The surface this binder covers is a run of beta strands flanked by helices and loops, on a glycosyl transferase family 1 domain-containing protein from Enterobacterales. The binder is a 64-residue miniprotein with two helices and a short strand between them. Every structure and outcome here is a computed prediction, and none comes from a binding experiment.

Target sequence: MGHAQDMSNLLRLARKMSIHPQAHFLFIGQGDEVELINNLARKWDLNNFTYLPSVKQDAFKFILSEMDVGLFSLSARHSAHNFPGKLLGYMVESLPILGSVNVGNDLLDIVNGNNAGFIHVNGEDDKLYHSAKLLLMDATLRQQMGAGAHTLLKEQFSVHSAAQAIVMRLEASQCA

Starting binder: MSVREALREFLKYLRENYGLRFFAGEDDDDDDDDDEAARMSDEERLRQIQEALERFEARRRRRR

A model of the two together, with the target as the first chain:
């Protein structure tokens, strides 16, 4: 059974980042990869990650406001062109996006070209690490790229019904 | 305490007391399984969050 998300890529990143004690990796969910993640973390004696249970969508959106970087990794063989809902969440919360995609995936040009974070090709572990280190060490860069992600959402999706529907519902709920 | 509040306090505690910067990702993007995820009790979620905190604290005590 193929895996749409490459969690081993993200765990390799966490391992490379373990020399930076302020960097902490949070994985949230109940995916098929729970045992793989826990086994690799034990094998590598990782002290810089936490696995948390999934939560309802509204709680997850509030928790994202406490994050510094939004992680994303697609399988190198995954070719479906869907804009992942999790990236929209990162963009709403002004999080810089850090991740990997397969060769030719449009997300690389969309994210990198709009200064919304760093997307690399899956398997380029050294490039991913370097970008993670830049985001870890530079709060101004995180703020700038988070703003880039939020601007990307508003500009690219201002003509899409999803972003407008969200705005309209928020305004309607304030009419009490 | 709600699950959302517990997670927020957990992350705030870690950031304020340990200076952490969080790299966050979702392990699962299957929205079609919301009904099964909704069947997990909030008590079980709170227990798992508490265990994660205890595991984090135990790892920090073992640092050299």
């Amino acid at each position: 059974m193929g895996h749409a998300q490459d969690m081993s890529n993200l765990l390799r990143l966490a391992r490379k980042m373990s020399i930076h004690p302020q960097a902490h990796f949070l994985f949230i969910g109940q995916g098929d990869e729970v045992e793989l993640i826990n086994n690799l973390a034990r094998k590598w004696d990782l002290n810089n990650f936490t696995y948390l249970p999934s939560v309802k969508q509204d709680a997850f959106k509030f928790i994202l406001s406490e994050m510094d970087v939004g992680l994303f990794s697609l399988s190198a063989r995954h070719s479906a062109h869907n804009f992942p809902g999790k990236l929209l969440g990162y963009m709403v919360e002004s999080l810089p996006i850090l991740g990997s995609v397969n060769v030719g995936n449009d997300l690389l040009d969309i994210v990198n070209g709009n200064n919304a974070g760093f997307i690399h090709v899956n398997g380029e572990d050294d490039k991913l690490y370097h970008s993670a280190k830049l985001l870890l060490m530079d709060a101004t860069l995180r703020q700038q790229m988070g703003a880039g992600a939020h601007t990307l959402l508003k500009e690219q999706f201002s003509v899409h019904s999803a972003a407008q529907a969200i705005v309209m519902r928020l305004e309607a709920s304030q009419c009490a | 305490m709600s699950v959302r509040e517990a997670l927020r306090e957990f992350l705030k505690y870690l950031r304020e007391n340990y200076g952490l910067r969080f790299f966050a990702g979702e392990d699962d993007d299957d929205d079609d399984d919301d009904d099964e995820a909704a069947r997990m009790s909030d008590e079980e979620r709170l227990r798992q969050i508490q265990e994660a905190l205890e595991r984090f604290e135990a790892r920090r005590r073992r640092r050299r």

At the outset, the binder's strand lies between two target strands, hydrogen bonding to the backbone of His24, Leu26 and Ile28 on one side and Val69 and Leu71 on the other. Its first helix rests near the target's Phe62, Ile63 and Glu66, and its second near the target's Asn47 and Pro53. Each candidate edits the running best, initially this design, and is compared with it.

The first candidate, G19F, is expected to be a weaker binder. Gly19, in the loop before the binder's strand, only grazes the target's Gln22. Phenylalanine adds a backbone hydrogen bond there and leans on target Gln22 and Arg142, but the binder moves and its Arg15 loses a bond to target Glu66. The ring may be too bulky for this loop.

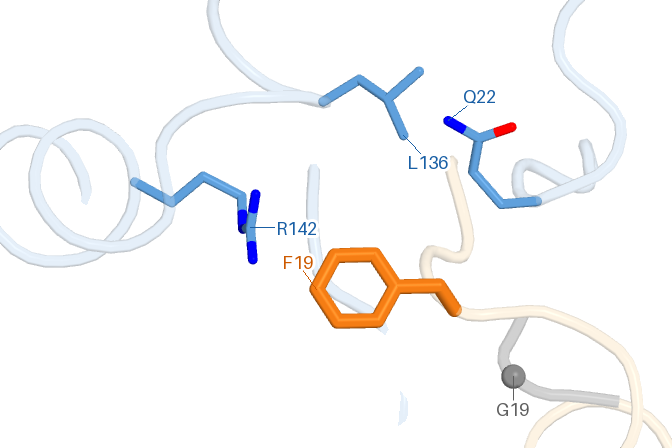
G19F near Gln22, Leu136 and Arg142, with the old side chain gray, the new one orange and target residues blue. Only one of the repeated predictions is pictured each time, with dashes for its possible hydrogen bonds; the text follows the consensus of the predictions, so the two can differ.

Combining L20R, A24W, D27W and R59K gives a predicted loss. Arg20 bonds to the target backbone, Trp24 reaches a hydrophobic patch around target Ile28, Phe60 and Leu64, and Lys59 bonds to target Asn47. Trp27 touches target Met7 and Ile37 but gives up the aspartate's hydrogen bonds to Gly31 and Tyr51. The added contacts bring no net benefit, and no single edit can be blamed.

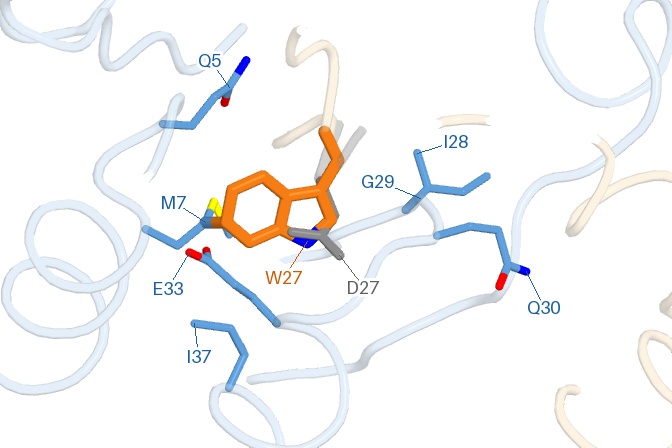
D27W with target Met7, Ile28, Gly29 and Ile37.

The set V3I, R21Q, F22K and R60K is predicted to be deleterious. On the strand, Gln21 turns a repulsion with target Arg142 into a hydrogen bond, while Lys22 forms a salt bridge with target Asp68 and leaves His24. Binder positions 3 and 60 hardly engage either way. Placing a charge beside the target's hydrophobic Leu26 and Met67 may cost more than the new bonds repay.

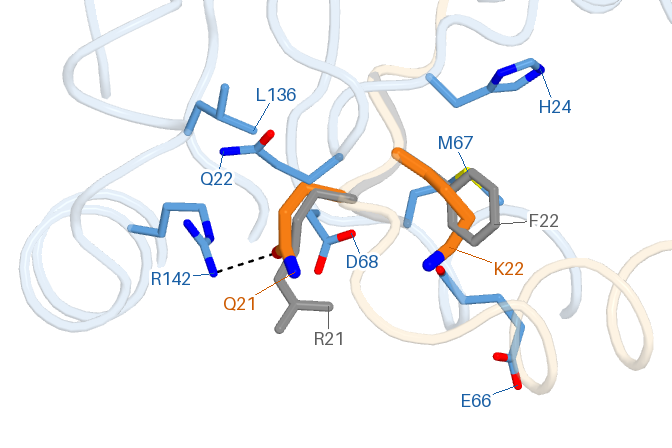
F22K and R21Q with target His24, Met67, Asp68 and Arg142.

With F22L and E36A, the candidate is expected to be a stronger binder. Leu22 keeps the backbone bonds to target Asp68 and Val69 and the contact with Leu26, shedding those with His24 and Met67. The binder's Arg21 gains a salt bridge to target Asp68. A smaller hydrophobic residue may fit the strand better, though E36A, away from the interface, could also contribute. Both edits enter the running best.

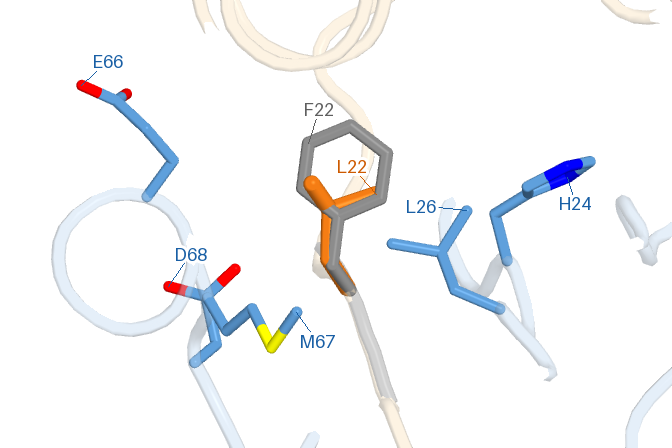
F22L with target His24, Leu26, Met67 and Asp68.

Next come R21Y, A24S, D27E and F56W, for a large predicted loss. The strand slips by one residue: Tyr21 takes over the backbone bonds to target Asp68 and Val69, without arginine's salt bridge, and Ser24 pairs with target Leu26 and Ile28. Glu27 moves to target Gln57 and Phe60, Trp56 only skims His24, and the binder's Leu20 loses its contacts with Gln22 and His24. These changes are too entangled to assign a cause.

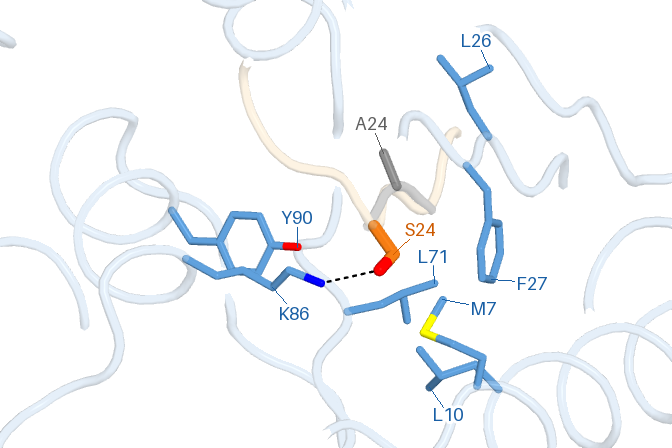
A24S with target Leu26, Phe27, Leu71 and Lys86.

L20R on its own is predicted to be deleterious. Leucine lies against the target's Gln22 and His24 at the start of the binder's strand, whereas arginine keeps only a backbone bond to Gln22. This suggests that the spot prefers a nonpolar side chain, and that L20R contributed to the earlier loss in combination.

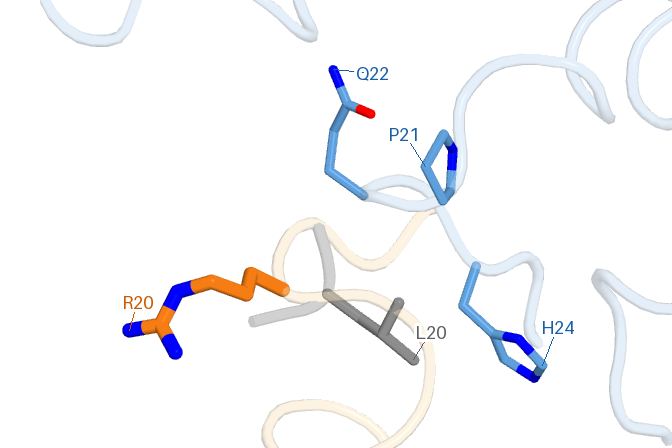
L20R with target Pro21, Gln22 and His24.

Q48N yields what is expected to be a weaker binder. Gln48, on the second helix, rests against the target's Pro53. Asparagine, one carbon shorter, merely brushes target Leu52, and the binder's Ile49 also leaves Pro53. The chemistry is nearly unchanged, so reach is probably what matters.

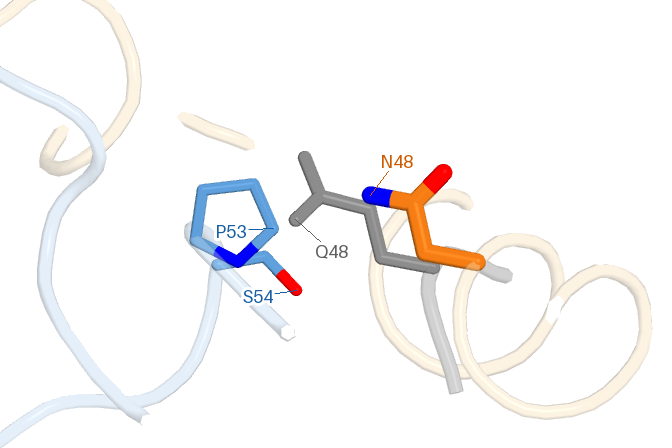
Q48N with target Pro53 and Ser54.

G25N is predicted to be neutral. Asparagine preserves glycine's backbone bonds to target Leu26 and Ile28, touches Leu10, Phe27 and Leu71, and bonds to the backbone of Leu71. The cost of burying a polar amide may cancel these additions. The running best keeps Gly25.

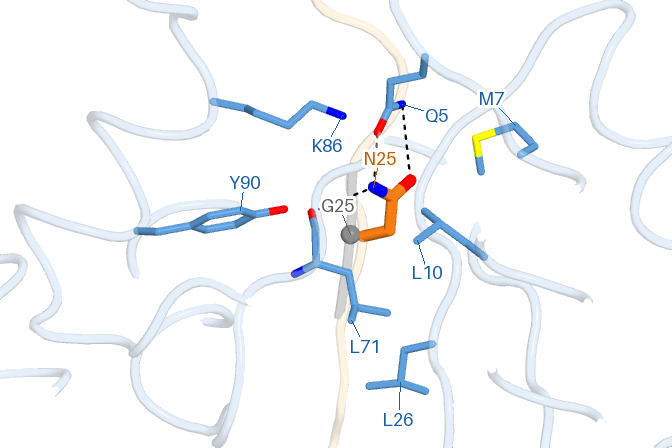
G25N with target Leu10, Leu26 and Leu71.

Pairing L20Q with R60V brings a predicted loss. Like arginine before it, Gln20 makes a backbone bond to target Gln22 but gives up leucine's packing against Gln22 and His24. The binder's Arg15 also loses a salt bridge to target Asp68. Position 60 stays peripheral, so the polar residue at 20 is the likelier cause.

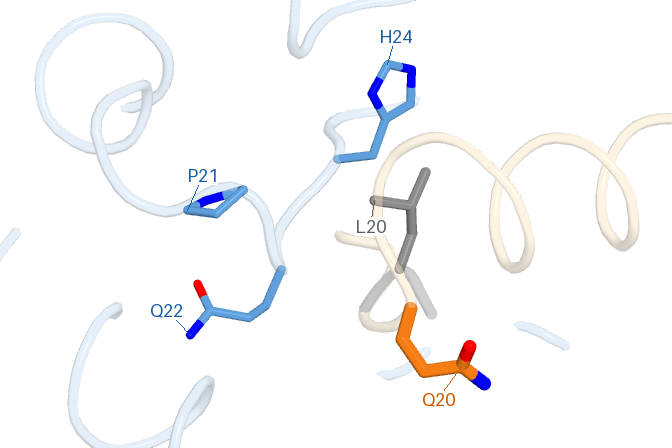
L20Q with target Pro21, Gln22 and His24.

The charge reversal R15E is expected to give a weaker binder. From the first helix, Arg15 bonds to the backbone of target Glu66 and forms a salt bridge with Asp68. Glutamate loses both and puts a negative charge near Glu66, and the binder repositions. Repulsion from this acidic patch is a natural explanation.

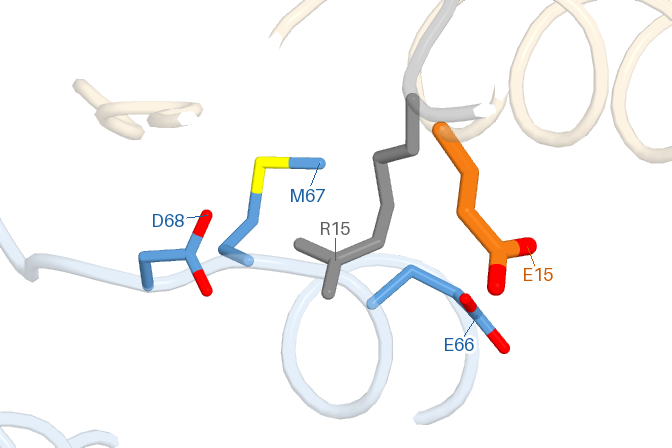
R15E with target Glu66, Met67 and Asp68.

Together, R4M, R8I, F10I and L22S are predicted to be deleterious. On the first helix, Met4 preserves the contacts with target Ala59 and Phe62, but Ile8 cannot make arginine's salt bridge to Glu66, and Ile10 keeps Leu52 while losing Thr50. Ser22 switches its backbone pairing to target His24 and Leu26, placing a small polar group by Phe25 and Leu71. Lost charge pairing and thinner packing could both matter.

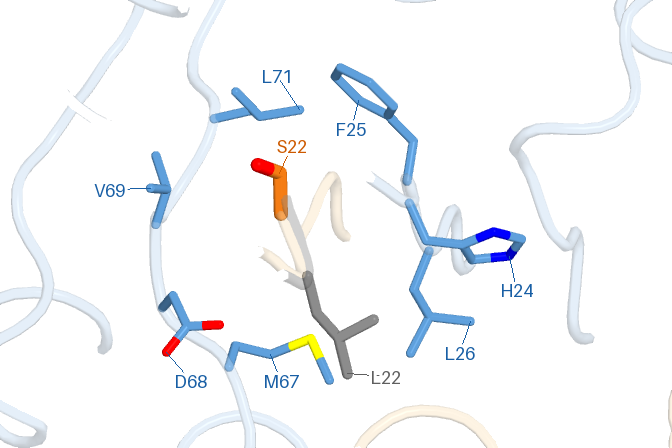
L22S with target His24, Phe25, Leu26 and Leu71.

G19N leaves predicted binding about the same and is not kept. Where glycine scarcely meets target Gln22, asparagine adds a backbone bond and side-chain contact. The binder shifts, its Leu11 gaining target Phe62 as its Arg4 loses it. Phenylalanine caused similar movement, so the contacts do not clearly explain why asparagine is better tolerated.

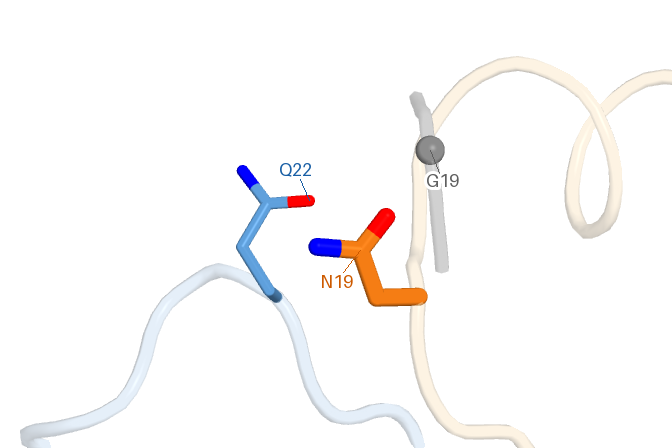
G19N beside target Gln22, with the old binder laid onto the new pose.

The strand edit F23I is predicted to be neutral. Phe23 occupies a pocket formed by target Phe25, Val69, Leu98, Ala132 and Leu136. Ile23 instead lies against target Ile28, Phe60, Leu64 and Met67, its backbone now paired with Val69 and Leu71. The strand has changed register, meaning which residues sit opposite one another, and apparently trades one hydrophobic site for another. Phe23 stays.

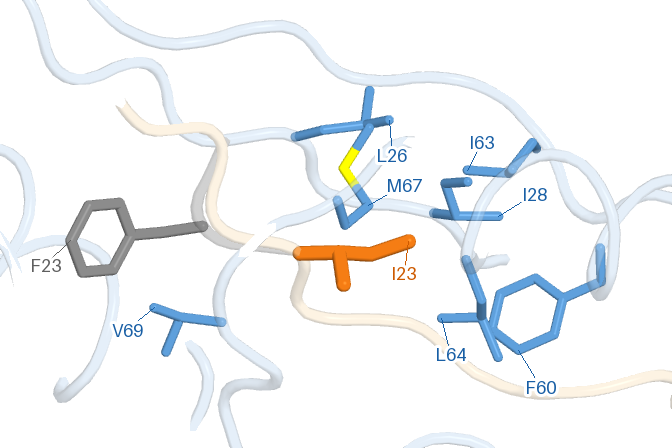
F23I with target Ile28, Phe60, Leu64 and Met67.

L20F produces a predicted gain. Phenylalanine touches the same target residues as leucine, Gln22 and His24, while the binder's Leu7 gains target Phe62 and its Arg15 loses the salt bridge to Asp68. A broad, flat ring may cover this spot better, consistent with the poorer showing of arginine and glutamine. Phe20 joins the running best.

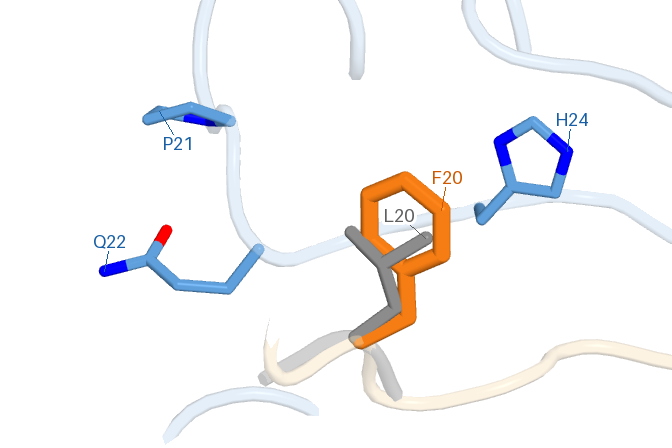
L20F with target Pro21, Gln22 and His24.

The candidate with L7Q, R8Y, D29M and R60F is expected to be a much weaker binder. Beforehand, Leu7 sits against target Phe62 and Ile63 and Arg8 against Phe62, while binder positions 29 and 60 are marginal. Afterward the binder cannot be placed reliably, so there are no new contacts to read. Making Leu7 polar on a hydrophobic face is a plausible but untested cause.

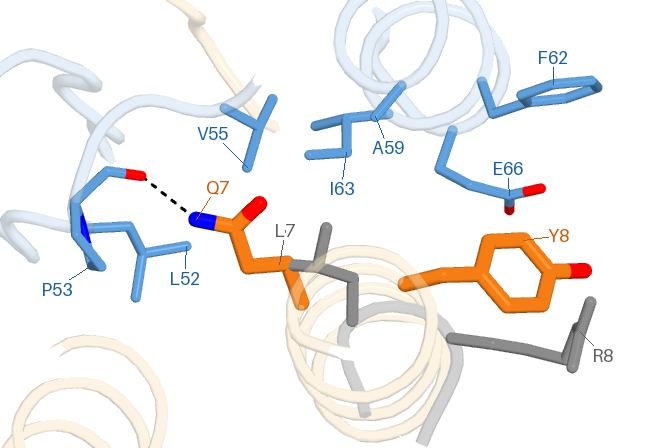
L7Q and R8Y with target Phe62, Ile63 and Glu66.

F10P is predicted to be deleterious. Phe10 covers the target's Thr50 and Leu52, whereas proline holds no lasting contact. The binder moves, and its Phe20 leaves target His24. Proline also lacks the backbone hydrogen that a helix needs, so it probably disturbs the first helix as well as removing the ring.

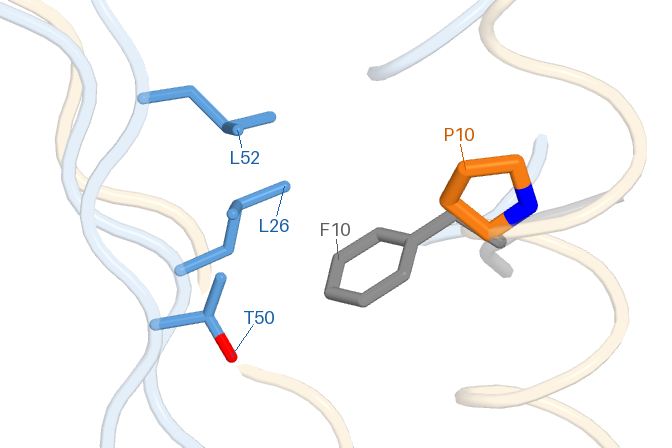
F10P with target Leu26, Thr50 and Leu52.

A candidate carrying Y18F, E26L, R45Q and F56V is expected to be a stronger binder. Glu26 lay by target Phe60 and Lys86, but Leu26 settles among target Met7, Phe27, Ile28, Val34, Ile37 and Tyr51 and bonds to the backbone of Ile28. Phe18 meets target Gln22 and His24, where tyrosine had no stable contact. Gln45 gives up a bond to target Ser54, and Val56 stays on His24.

The strand also changes register. The binder's Phe20 now sits in the pocket by target Val69 and Leu136, and its Phe23 takes the site by target Phe60 and Leu64. Filling both sites while burying Leu26 may explain the gain, although no edit is isolated. All four are carried forward.

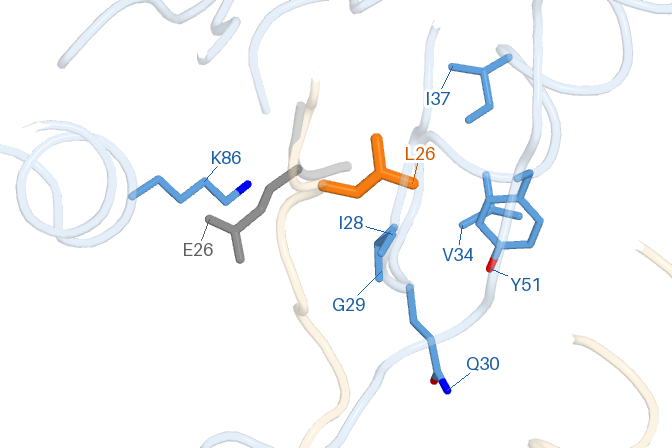
E26L with target Ile28, Val34, Ile37 and Tyr51.

G25N with R59L brings a large predicted loss. Gly25 had bonded through its backbone to target Lys86. Asn25 reaches Lys86 too, but pairs with target Leu26 and Ile28 as in the older register, and the binder's Phe18 leaves target Gln22. Leu59 retains target Asn47 but loses a bond to the backbone of Leu46. Since G25N was neutral earlier, the new register may have less room for it, or R59L may be responsible.

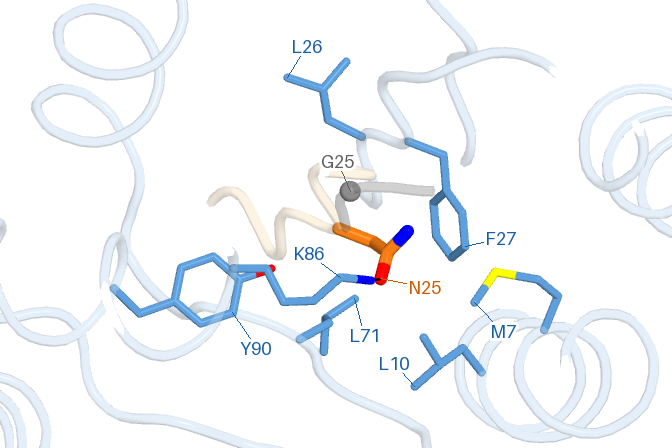
G25N with target Leu10, Leu26, Phe27 and Lys86.

F20L and G25D together are predicted to be strongly deleterious. Phe20 was enclosed by target Met17, Ala23, Val69, Leu135 and Leu136, whereas Leu20 touches only Gln22 and His24. Asp25 gains a salt bridge to target Lys86, but its backbone pairs with Leu26 and Ile28, again marking the older register. Either edit could undo the newer arrangement, and the salt bridge does not appear to compensate.

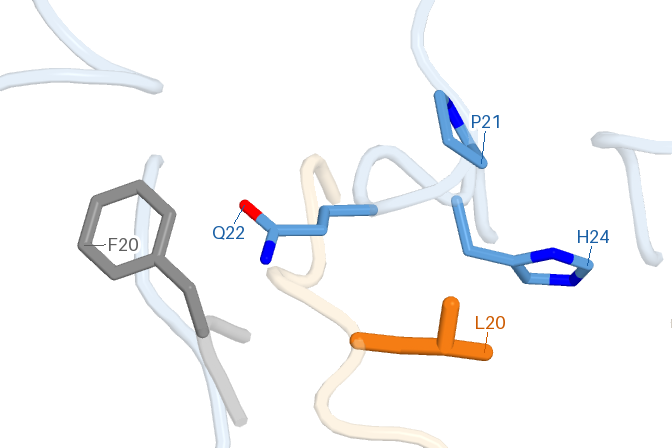
F20L with target Pro21, Gln22 and His24, the old binder laid onto the new pose.

The best design overall therefore carries Y18F, L20F, F22L, E26L, E36A, R45Q and F56V. It is expected to be a much stronger binder than the start, and its interface is modelled with confidence.

Final binder: MSVREALREFLKYLRENFGFRLFAGLDDDDDDDDDAAARMSDEEQLRQIQEALERVEARRRRRR

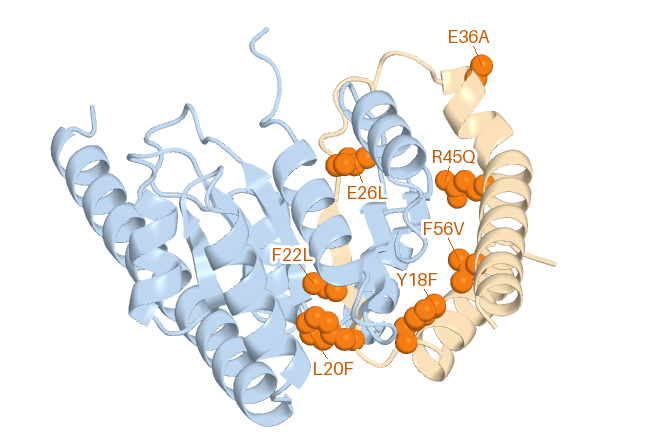
The whole final complex, target pale blue and binder pale orange, with side chains that differ from the start as orange spheres.

For this target, the predictions favor a binder strand that pairs with the backbone on both sides and carries hydrophobic side chains. Binder position 20 suits an aromatic ring, which ends up near target Met17, Val69 and Leu136. Leu22 lies against target Phe25 and Leu71, position 23 brings a sizeable hydrophobe to target Phe60 and Leu64, and Leu26 fills the patch by target Val34, Ile37 and Tyr51. Glycine is the safest choice at 25 in this register, and Phe18 covers target Gln22 and His24.

Around the strand, the predictions favor an intact first helix, with the binder's Leu7, Phe10 and Leu11 facing target Leu52, Phe62 and Ile63. Arginines at binder positions 15 and 21 complement target Glu66 and Asp68, and position 48 needs the reach of glutamine to meet target Pro53. The binder edits to avoid are a polar residue at 20, an acid at 15, proline at 10 and a bulky ring at 19. Extra contacts alone are a poor guide, since several candidates add them with no predicted gain.